Designing an antibody Fv against an LprI-like protein

The target was a lysozyme inhibitor LprI-like N-terminal domain-containing protein from Gammaproteobacteria: MNFMTKTTLALLATSGLAAALISPLANAAHPSFDCAKATHEAEQLICKDAELAELDQRLAELYATLMKHTPASQQGALKTEQRGWVKGRNDCWKSDDQRGCIKAEYRSRIKELKDR

The starting binder was an antibody Fv: VH: EVQLVESGPALVKPTQTLTLTCSFSGFSLSTSNTVISWIRQPPGKALEWLALIIDIRGRDYITYSSSLKTRLTISKDTSKSQVVLTMTNMDPVDTATYYCARMDTSLPGGALGLDLWGRGTLVTVSS VL: QPVLTQPPSASGTPGQRVTISCSGSSSNIGDYDISWYQQVPGTAPKLLIYGDNNRPSGVPDRFSGSKSATSASLAISGLQSEDEADYYCAATPKEDLDGPVFGGGTKLTVL

This is the structural model for those sequences.
């Protein structure tokens, strides 16, 4: 996960000359998956919601770290766990409160992975 | 010994609901991230995947074949070491051998393969 | 989901190399892991190849698999009479919890 635009102010600069009119470009959180290819309703919501995208980034970092420290013989099972969790997150489209459902899924999964 | 055995009625009438049971031994769904799938094969025809279930840390995750999902329900009964498939509104075209099978989750790269199959059970749908 | 097309039949003589193709419906078969199953008539299928080109324990190395962007192949070298069976390719998404989509199957005859 990369925050390049967050730490680099310069490239956009309408030439310093317009400094007074340029709002700081908020470096919106970006989820770990490709939003241009997101066709699932839940994924589309994550892509346009900064808080959910930030939760996704945190989860992706935890998962990547856990995978690195998982013995090779167990990595397949961990990947299958994550596939199951993503399926459960995306099933939140069935909820009356899709956003709240997705947020709860992220918070619960982040806590679970941290306890490992 | 790791085994899967399918059971259910050999004959079902059109419009009835089919209930199939996969009984397994030699492993636990709740502790192994084991995926159980149902697959069917009409006589002389190709294999068709129907549904899967996995128990991860006490929560079930389920996926159905998109073409049949309105007719299928899969569940588990951990106390009996069973997975149950229900298929509603049976029709003669649903005549097939029905298999339960395990998807191995330990394969390198996280690949999924149906590495253990039951013998299958033939279900005939006829008036 | 891809539609997987296999030739309905294939044949060879003992000792020959036979290739069975599995063509995807579009350019996205690359997002799928390909597996192959052998089914001797009257028996359940047996896993031959997983993850495009890997053999489970107990499968002879004369069975091999390969995959391109739109198709996959099973090759059987040193063909033997016991290889006479139906062969199915299957595509499973790499990143989703979903089941395989099977090809139509190929009946291999050993002449």
């Amino acid at each position: 996960m990369n925050f390049m635009t967050k730490t680099t102010l310069a490239l956009l600069a309408t030439s310093g000359l317009a400094a007074a009119l340029i709002s700081p470009l908020a470096n919106a959180a970006h989820p770990s998956f490709d939003c241009a290819k997101a066709t699932h309703e839940a994924e589309q919501l994550i892509c346009k919601d900064a808080e959910l995208a930030e939760l996704d980034q945190r989860l992706a970092e935890l998962y990547a770290t856990l995978m690195k420290h998982t013995p090779a013989s167990q990595q397949g099972a961990l990947k299958t766990e994550q596939r199951g969790w993503v399926k459960g997150r995306n099933d939140c489209w069935k909820s009356d409160d899709q956003r709240g459902c997705i947020k709860a899924e992220y918070r619960s999964r982040i806590k679970e992975l941290k306890d490992r | 010994e790791v085994q899967l055995v399918e059971s259910g009625p050999a004959l079902v009438k059109p419009t009835q609901t089919l209930t199939l049971t996969c009984s397994f031994s030699g492993f636990s769904l709740s502790t192994s991230n084991t995926v159980i799938s149902w697959i069917r094969q009409p006589p002389g025809k190709a294999l068709e995947w129907l549904a899967l279930i996995i128990d991860i840390r006490g929560r079930d995750y389920i996926t159905y074949s998109s073409s049949l999902k309105t007719r299928l329900t899969i569940s588990k009964d951990t106390s009996k070491s069973q997975v149950v498939l229900t298929m509603t509104n049976m029709d003669p075209v649903d005549t097939a051998t029905y298999y339960c099978a395990r998807m191995d989750t330990s394969l390198p790269g996280g690949a999924l393969g149906l590495d253990l199959w039951g013998r299958g059970t033939l279900v005939t749908v006829s008036s | 989901q891809p539609v997987l097309t296999q030739p309905p039949s294939a044949s060879g003589t003992p000792g020959q190399r036979v290739t069975i193709s599995c063509s995807g419906s579009s350019s996205n078969i690359g997002d799928y892991d390909i597996s192959w199953y052998q089914q001797v008539p009257g028996t359940a299928p047996k896993l031959l190849i997983y993850g495009d080109n890997n053999r489970p324990s107990g499968v002879p190395d004369r069975f091999s698999g390969s995959k391109s962007a739109t198709s996959a192949s099973l090759a059987i070298s040193g063909l033997q009479s016991e290889d006479e069976a139906d062969y199915y390719c299957a595509a499973t998404p790499k990143e989703d919890l979903d089941g395989p989509v099977f090809g139509g199957g190929t009946k291999l005859t050993v002449l």

Numbering runs sequentially along each chain and follows no antibody scheme. Binder residues are marked heavy or light, and all others are the target's. Every structure and outcome here was computed, and none was measured.

The site was a largely helical surface rich in charged residues. From CDR-H2, heavy R57 formed salt bridges with target E81 and E112, close to the like-charged R116, and heavy R59 paired with E105. Heavy I56 rested against E81, heavy Y61 lay across G84, W85 and G88, and the framework residues heavy I62 and T63 met K87. CDR-H3 and CDR-L3 gathered around target A77, K79, T80 and R83. Each variant was made from the best design so far, called the template.

1. Were the binder to take on heavy G109D and heavy L112V, the predicted result would be a large loss of binding. In CDR-H3, heavy D109 gained a backbone hydrogen bond to K79, but light E95 lost its salt bridge to that lysine, and the shorter valine only grazed R83, where leucine had packed. The new carboxylate may have disturbed the arrangement around K79, though the replacements were not tested apart.

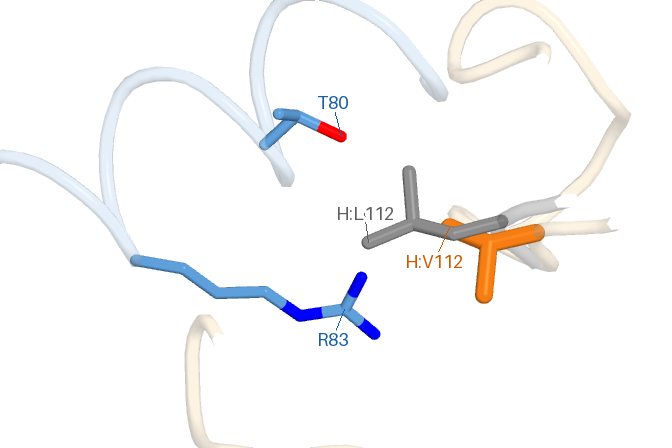
Heavy L112V beside target T80 and R83, with the old side chain gray, the new one orange and the target's residues blue. Throughout, dashed lines are the polar contacts of just the one model drawn; the text counts only contacts that most of the models share.

2. Judged against the template, heavy Y61F with heavy G109P conferred greatly diminished predicted binding. No reliable pose emerged, so the new contacts could not be read. Phenylalanine removed the hydroxyl from the ring that had covered G84, W85 and G88, while proline restricted a flexible CDR-H3 position near K79. Either could have been responsible.

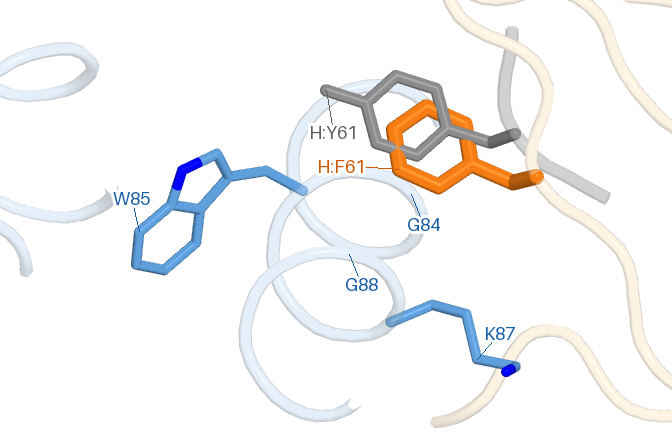
Heavy Y61F with target G84, W85, K87 and G88.

3. The heavy T105Q and light L97G variant, set against the template, was predicted to bind far more weakly. It could not be placed on the target with confidence. Heavy T105 had lain against T80 with a main-chain hydrogen bond to A77, and light L97 had covered R83 and G84. Glutamine may have been too long for that close approach, and glycine removed a hydrophobic side chain from CDR-L3.

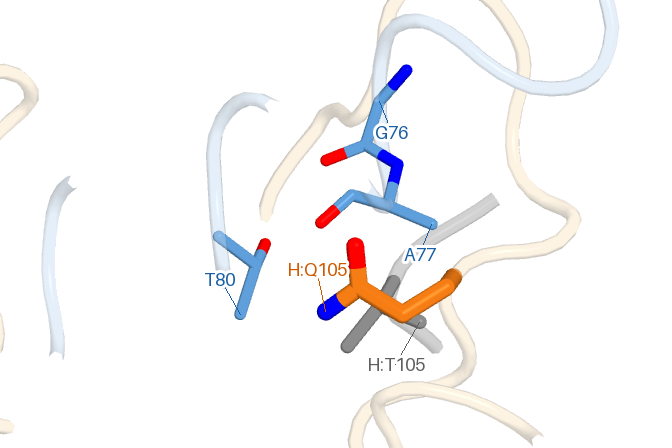
Heavy T105Q, laid onto the template's pose, near target G76, A77 and T80.

4. For the variant with heavy N33Y and heavy I56R, binding was expected to be much weaker than the template's. Its position on the target was uncertain. Heavy N33 in CDR-H1 had only brushed A77, and heavy I56 had packed against E81. Both replacements added bulk, and the arginine put more positive charge beside heavy R57 and R59, so crowding or repulsion was plausible.

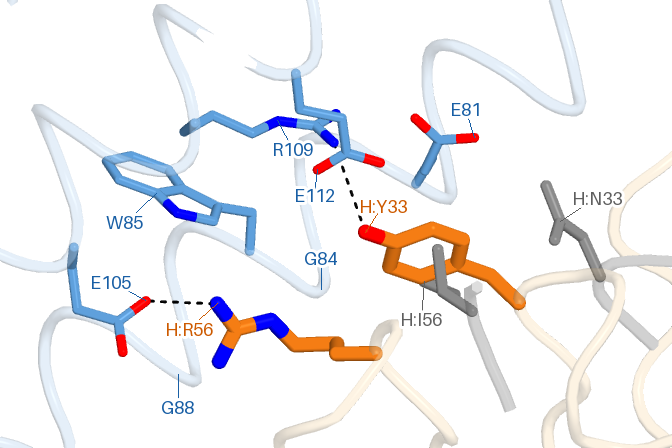
Heavy I56R and N33Y with target residues including E81, W85, E105, R109 and E112.

5. Giving the binder heavy I56L and heavy G110S led to a large predicted loss of binding. The Fv moved: heavy L56 lay against A104 and E105 instead of E81, and heavy S110 skimmed K103, whereas the glycine backbone had bonded to R83. The heavy I62 bond to K87, the heavy L112 contact with R83 and the light E95 bridge to K79 all went. Chemically modest replacements had together been enough to displace the modelled binder.

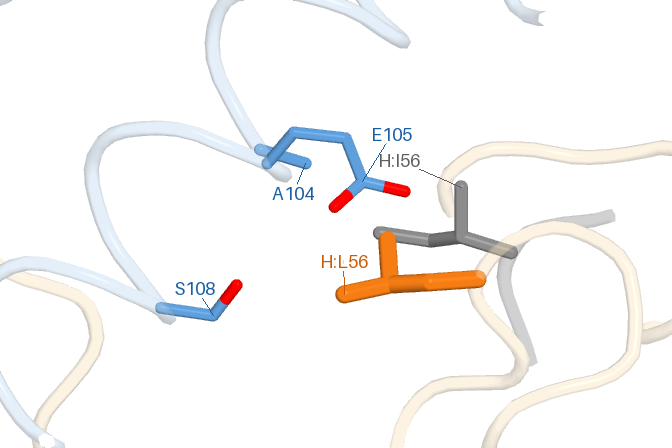
Heavy I56L, with the old binder laid onto the new pose, near target A104, E105 and S108.

6. Compared with the template, light E95S and light L97G sharply diminished the computed binding. Serine gave up the salt bridge to K79, and glycine exchanged packing against R83 and G84 for a main-chain bond to R83. Backbone bonds to R83 also passed from heavy G110 and light K94 to light P93 and D96, while heavy G110 turned to K79. Those bonds apparently could not make up for the missing CDR-L3 side chains.

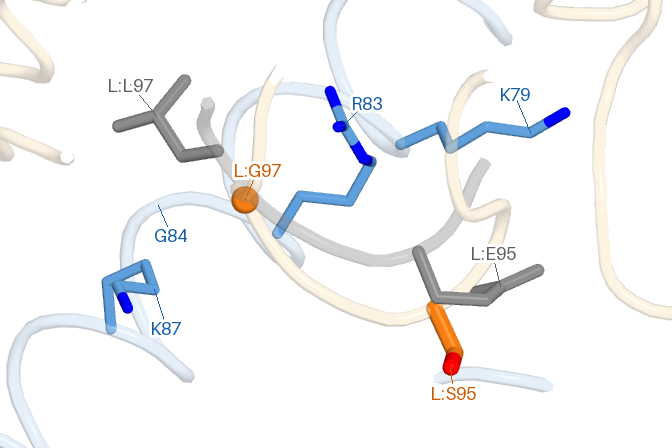
Light L97G and E95S with target K79, R83, G84 and K87.

7. As for heavy R59K with heavy T105V, this variant was predicted to bind more weakly than the template. Lysine hardly reached E105, losing the salt bridge that the longer arginine had made. Valine kept the main-chain bond to A77 and packed against A77 and T80, and light D31 gained a bridge to K37. The lost E105 pairing seemed the likelier cause.

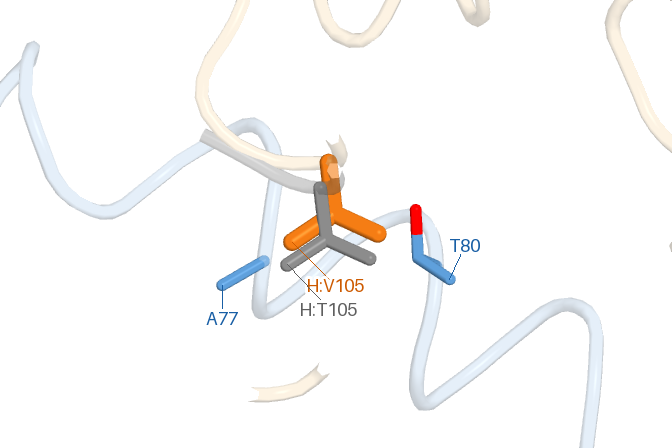
Heavy T105V beside target A77 and T80.

8. With heavy N33L and light G30D, binding was expected to be stronger than the template's. Where asparagine had merely brushed A77, leucine settled against A77, T80 and E81, whose methyl and methylene groups suit a hydrophobic partner. Light position 30, in CDR-L1, made no lasting contact before or after, so the leucine was the more probable contributor. Heavy G109 gained a backbone bond to K79 and light L97 reached K87, while the heavy T105 bond to A77 and the light E95 bridge to K79 were lost. This variant became the template.

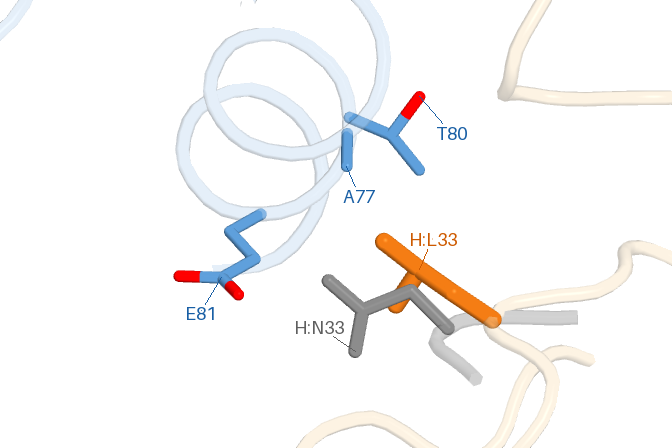
Heavy N33L with target A77, T80 and E81.

9. Adding heavy T105S and light D96I resulted in a predicted improvement in binding. Serine lay against T80 as threonine had. Isoleucine, like the aspartate before it, only skimmed R83, although it also approached V86, and the neighbouring light L97 gained packing against G84. A nonpolar residue may have suited the surroundings of V86, but these small shifts did not clearly explain the gain. Both replacements were carried forward.

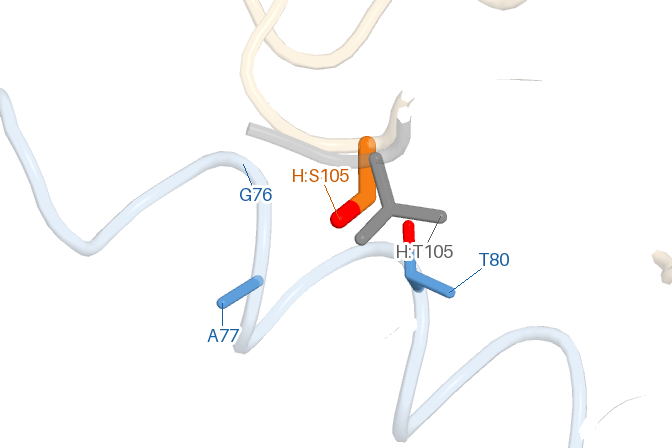
Heavy T105S with target G76, A77 and T80.

10. Judged against the template, heavy M103E and light D33E conferred improved binding in the model. Light D33 had made no steady contact, but glutamate, one methylene longer, reached from CDR-L1 to form a salt bridge with K79. Heavy position 103 stayed clear of the target, though an indirect effect on CDR-H3 remained possible. Heavy G110 left R83 and took over the backbone bond to K79 from heavy G109, the backbones of light P93 and I96 bonded to R83, and heavy S105 lost its packing against T80. Both replacements joined the template.

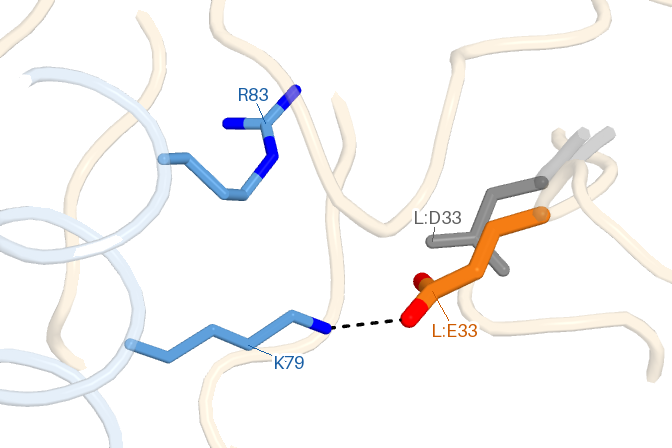
Light D33E with target K79 and R83.

11. The heavy G58S and light L97G variant, versus the template, was predicted to bind more weakly. Heavy position 58 stayed off the target either way. Light G97 kept the main-chain bond to R83 but lost the leucine's packing against R83 and G84. Heavy R57 also lost its bridge to E112, while heavy L33 and Y61 gained contact with T80 and W85, respectively. Every variant containing light L97G had now fared worse, which suggested that the leucine mattered, although it was never changed alone.

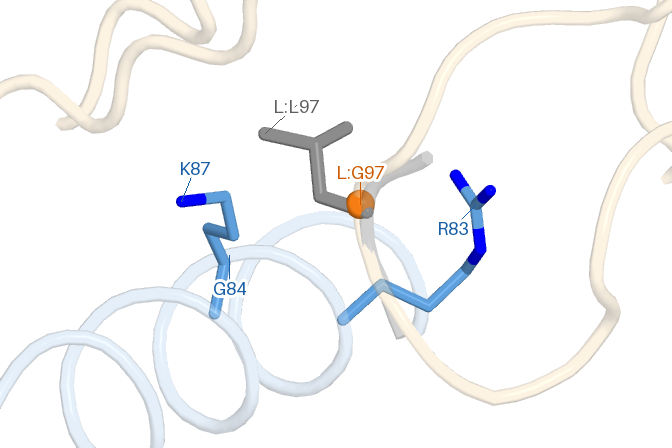
Light L97G with target R83, G84 and K87.

12. For heavy I56H with heavy S105Y, the expectation was much weaker binding than the template's. Histidine still lay against E81, while tyrosine traded the serine's hydrogen bond to T80 for packing against G76 and T80. Heavy Y61 gained contact with W85, but light K94 lost its backbone bond to R83, and light I96 came away from V86 and K87. A bulky ring so near the helix may have propped the interface open, though the histidine could have shared the blame.

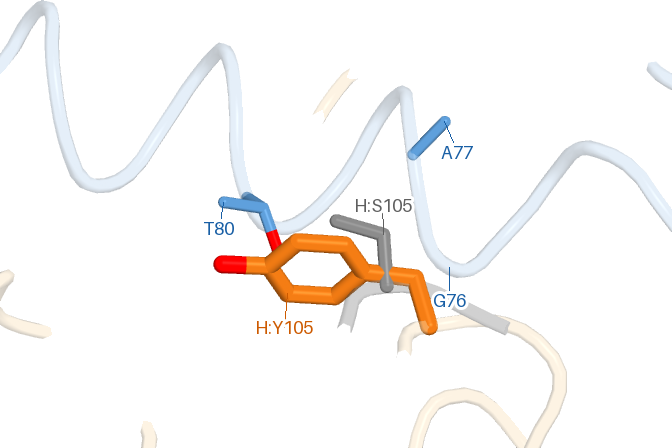
Heavy S105Y with target G76, A77 and T80.

13. Were the template to take on heavy R59H and light L97K, the modelled result would be a severe loss of binding. No dependable pose was found. Histidine, short and mostly neutral, was unlikely to preserve the bridge to E105, and lysine put a positive charge where leucine had packed against R83, near K87. Both were plausible liabilities.

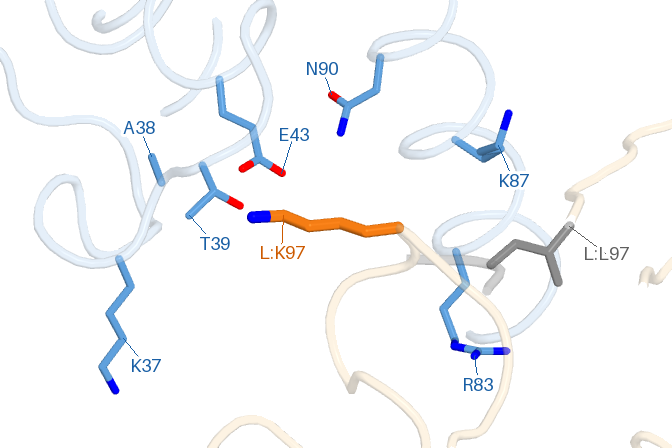
Light L97K, laid onto the template's pose, with target residues including K37, E43, R83, K87 and N90.

14. Relative to the template, heavy Y61M and light I96E conferred diminished predicted binding. Methionine touched G84 and K87, whereas the flat tyrosine ring had spanned G84 and G88. Glutamate kept the backbone bond to R83 but lost the packing that isoleucine made in this template against V86, K87 and N90, and it came close to the like-charged E43. Light L97 gained contact with K87 but lost its main-chain bond to R83. Poorer packing and repulsion could both have contributed.

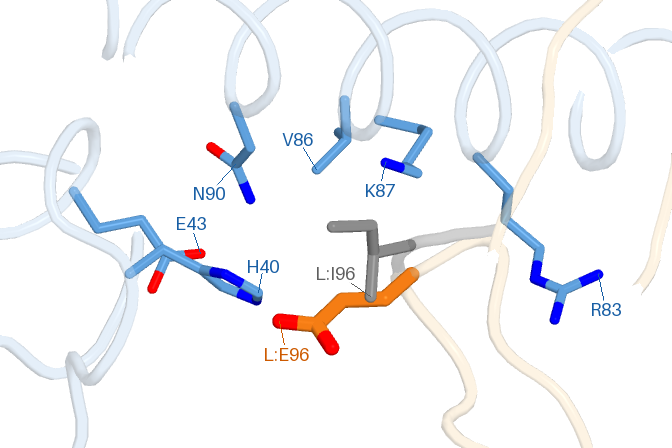
Light I96E with target H40, E43, R83, V86, K87 and N90.

15. The variant with heavy G110R and heavy L112D and the template were predicted to bind about equally. Arginine lost the backbone bond to K79 and brought a like charge near it, and aspartate gave up the leucine's contact with R83. These contacts looked unfavorable and did not explain the outcome, which suggested that neither original contact was indispensable. The template stayed as it was.

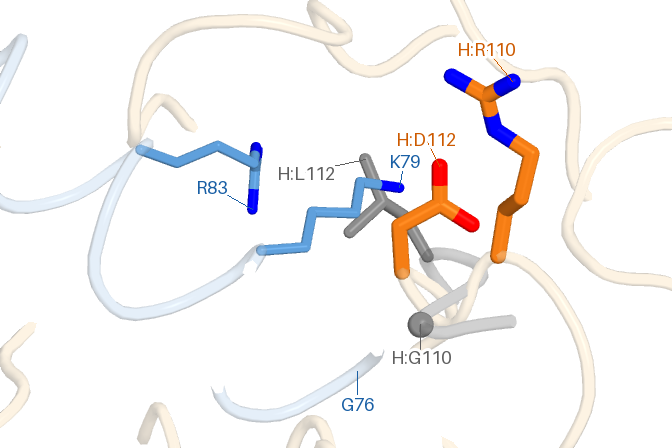
Heavy G110R and L112D with target G76, K79 and R83.

16. For the heavy G110L and light I96V variant, binding was expected to be weaker than the template's. Leucine kept the backbone bond to K79 and added packing against Q75 and K79, and heavy S105 packed against T80 again. Valine retained the backbone bond to R83 but, one carbon smaller, no longer packed against V86, K87 and N90. That loss, shared with light I96E, seemed the likelier explanation.

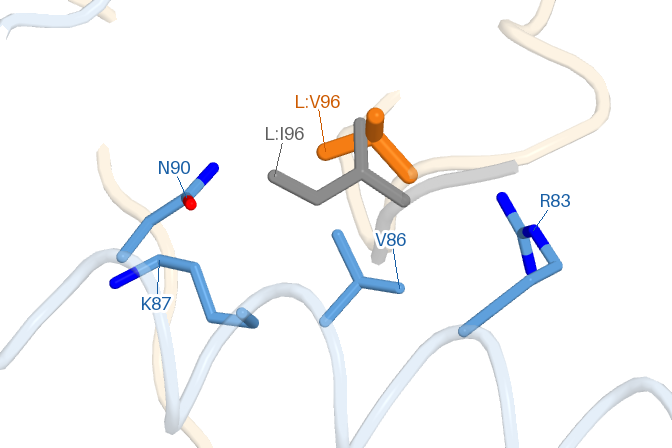
Light I96V with target R83, V86, K87 and N90.

17. Introducing heavy I56K and heavy S105G resulted in a predicted loss of binding. Lysine left E81 and bridged to E112, but heavy R57 lost its own bridge there, and the new charge sat near R109. Glycine gave up the hydrogen bond to T80 and only grazed G76, while heavy Y61 gained contact with W85. The variant seemed to have swapped one ion pair for another at the cost of useful contacts.

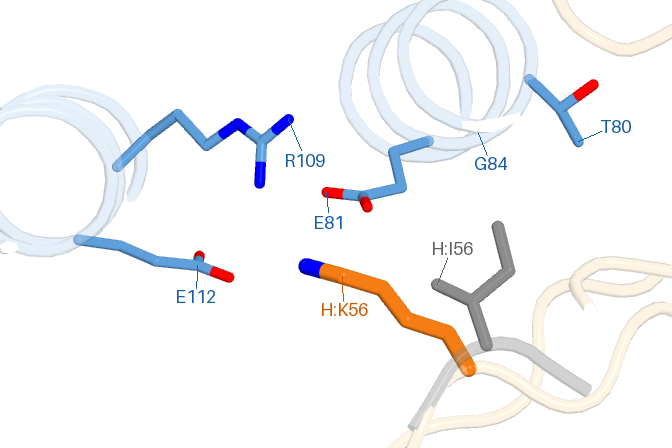
Heavy I56K with target T80, E81, G84, R109 and E112.

The best design was variant 10, which carried heavy N33L, M103E and T105S together with light G30D, D33E and D96I. Its interface was modelled with confidence, and it was predicted to bind far better than the starting Fv. Its sequence was: VH: EVQLVESGPALVKPTQTLTLTCSFSGFSLSTSLTVISWIRQPPGKALEWLALIIDIRGRDYITYSSSLKTRLTISKDTSKSQVVLTMTNMDPVDTATYYCAREDSSLPGGALGLDLWGRGTLVTVSS VL: QPVLTQPPSASGTPGQRVTISCSGSSSNIDDYEISWYQQVPGTAPKLLIYGDNNRPSGVPDRFSGSKSATSASLAISGLQSEDEADYYCAATPKEILDGPVFGGGTKLTVL

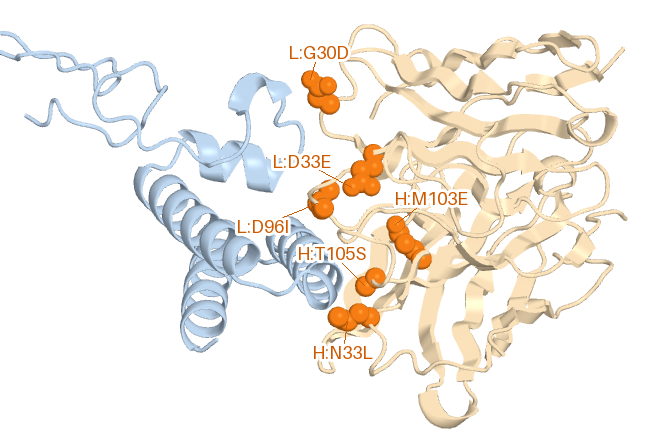
The whole final complex, with the target pale blue, the binder pale orange and the side chains that differ from the start as orange spheres.

Because the replacements came in pairs, the preferences of single positions remain inferences. On the acidic side of the site, the predictions favored keeping arginine at heavy 57 for target E81 and E112, and at heavy 59 for E105. On the basic side, they favored carboxylates that could reach the lysines, with light E33 meeting K79 and light D31 meeting K37. Target R83 was held largely by the CDR-L3 backbone.

Along the helix, they favored well-fitted hydrophobic side chains: leucine at heavy 33 against A77 and E81, isoleucine at heavy 56 against E81, tyrosine at heavy 61 over G84 and G88, isoleucine at light 96 against V86, K87 and N90, and leucine at light 97 against R83 and G84. A small hydroxyl side chain suited heavy 105, beside T80.

The predictions argued against trimming or charging light 96 and 97, shortening heavy R59, placing a large residue at heavy 105, or replacing heavy I56, Y61 or G109. In particular, variants with extra positive charge at heavy 56 fared worse despite the nearby glutamates, perhaps because heavy R57 already engaged them and target R109 lay close by.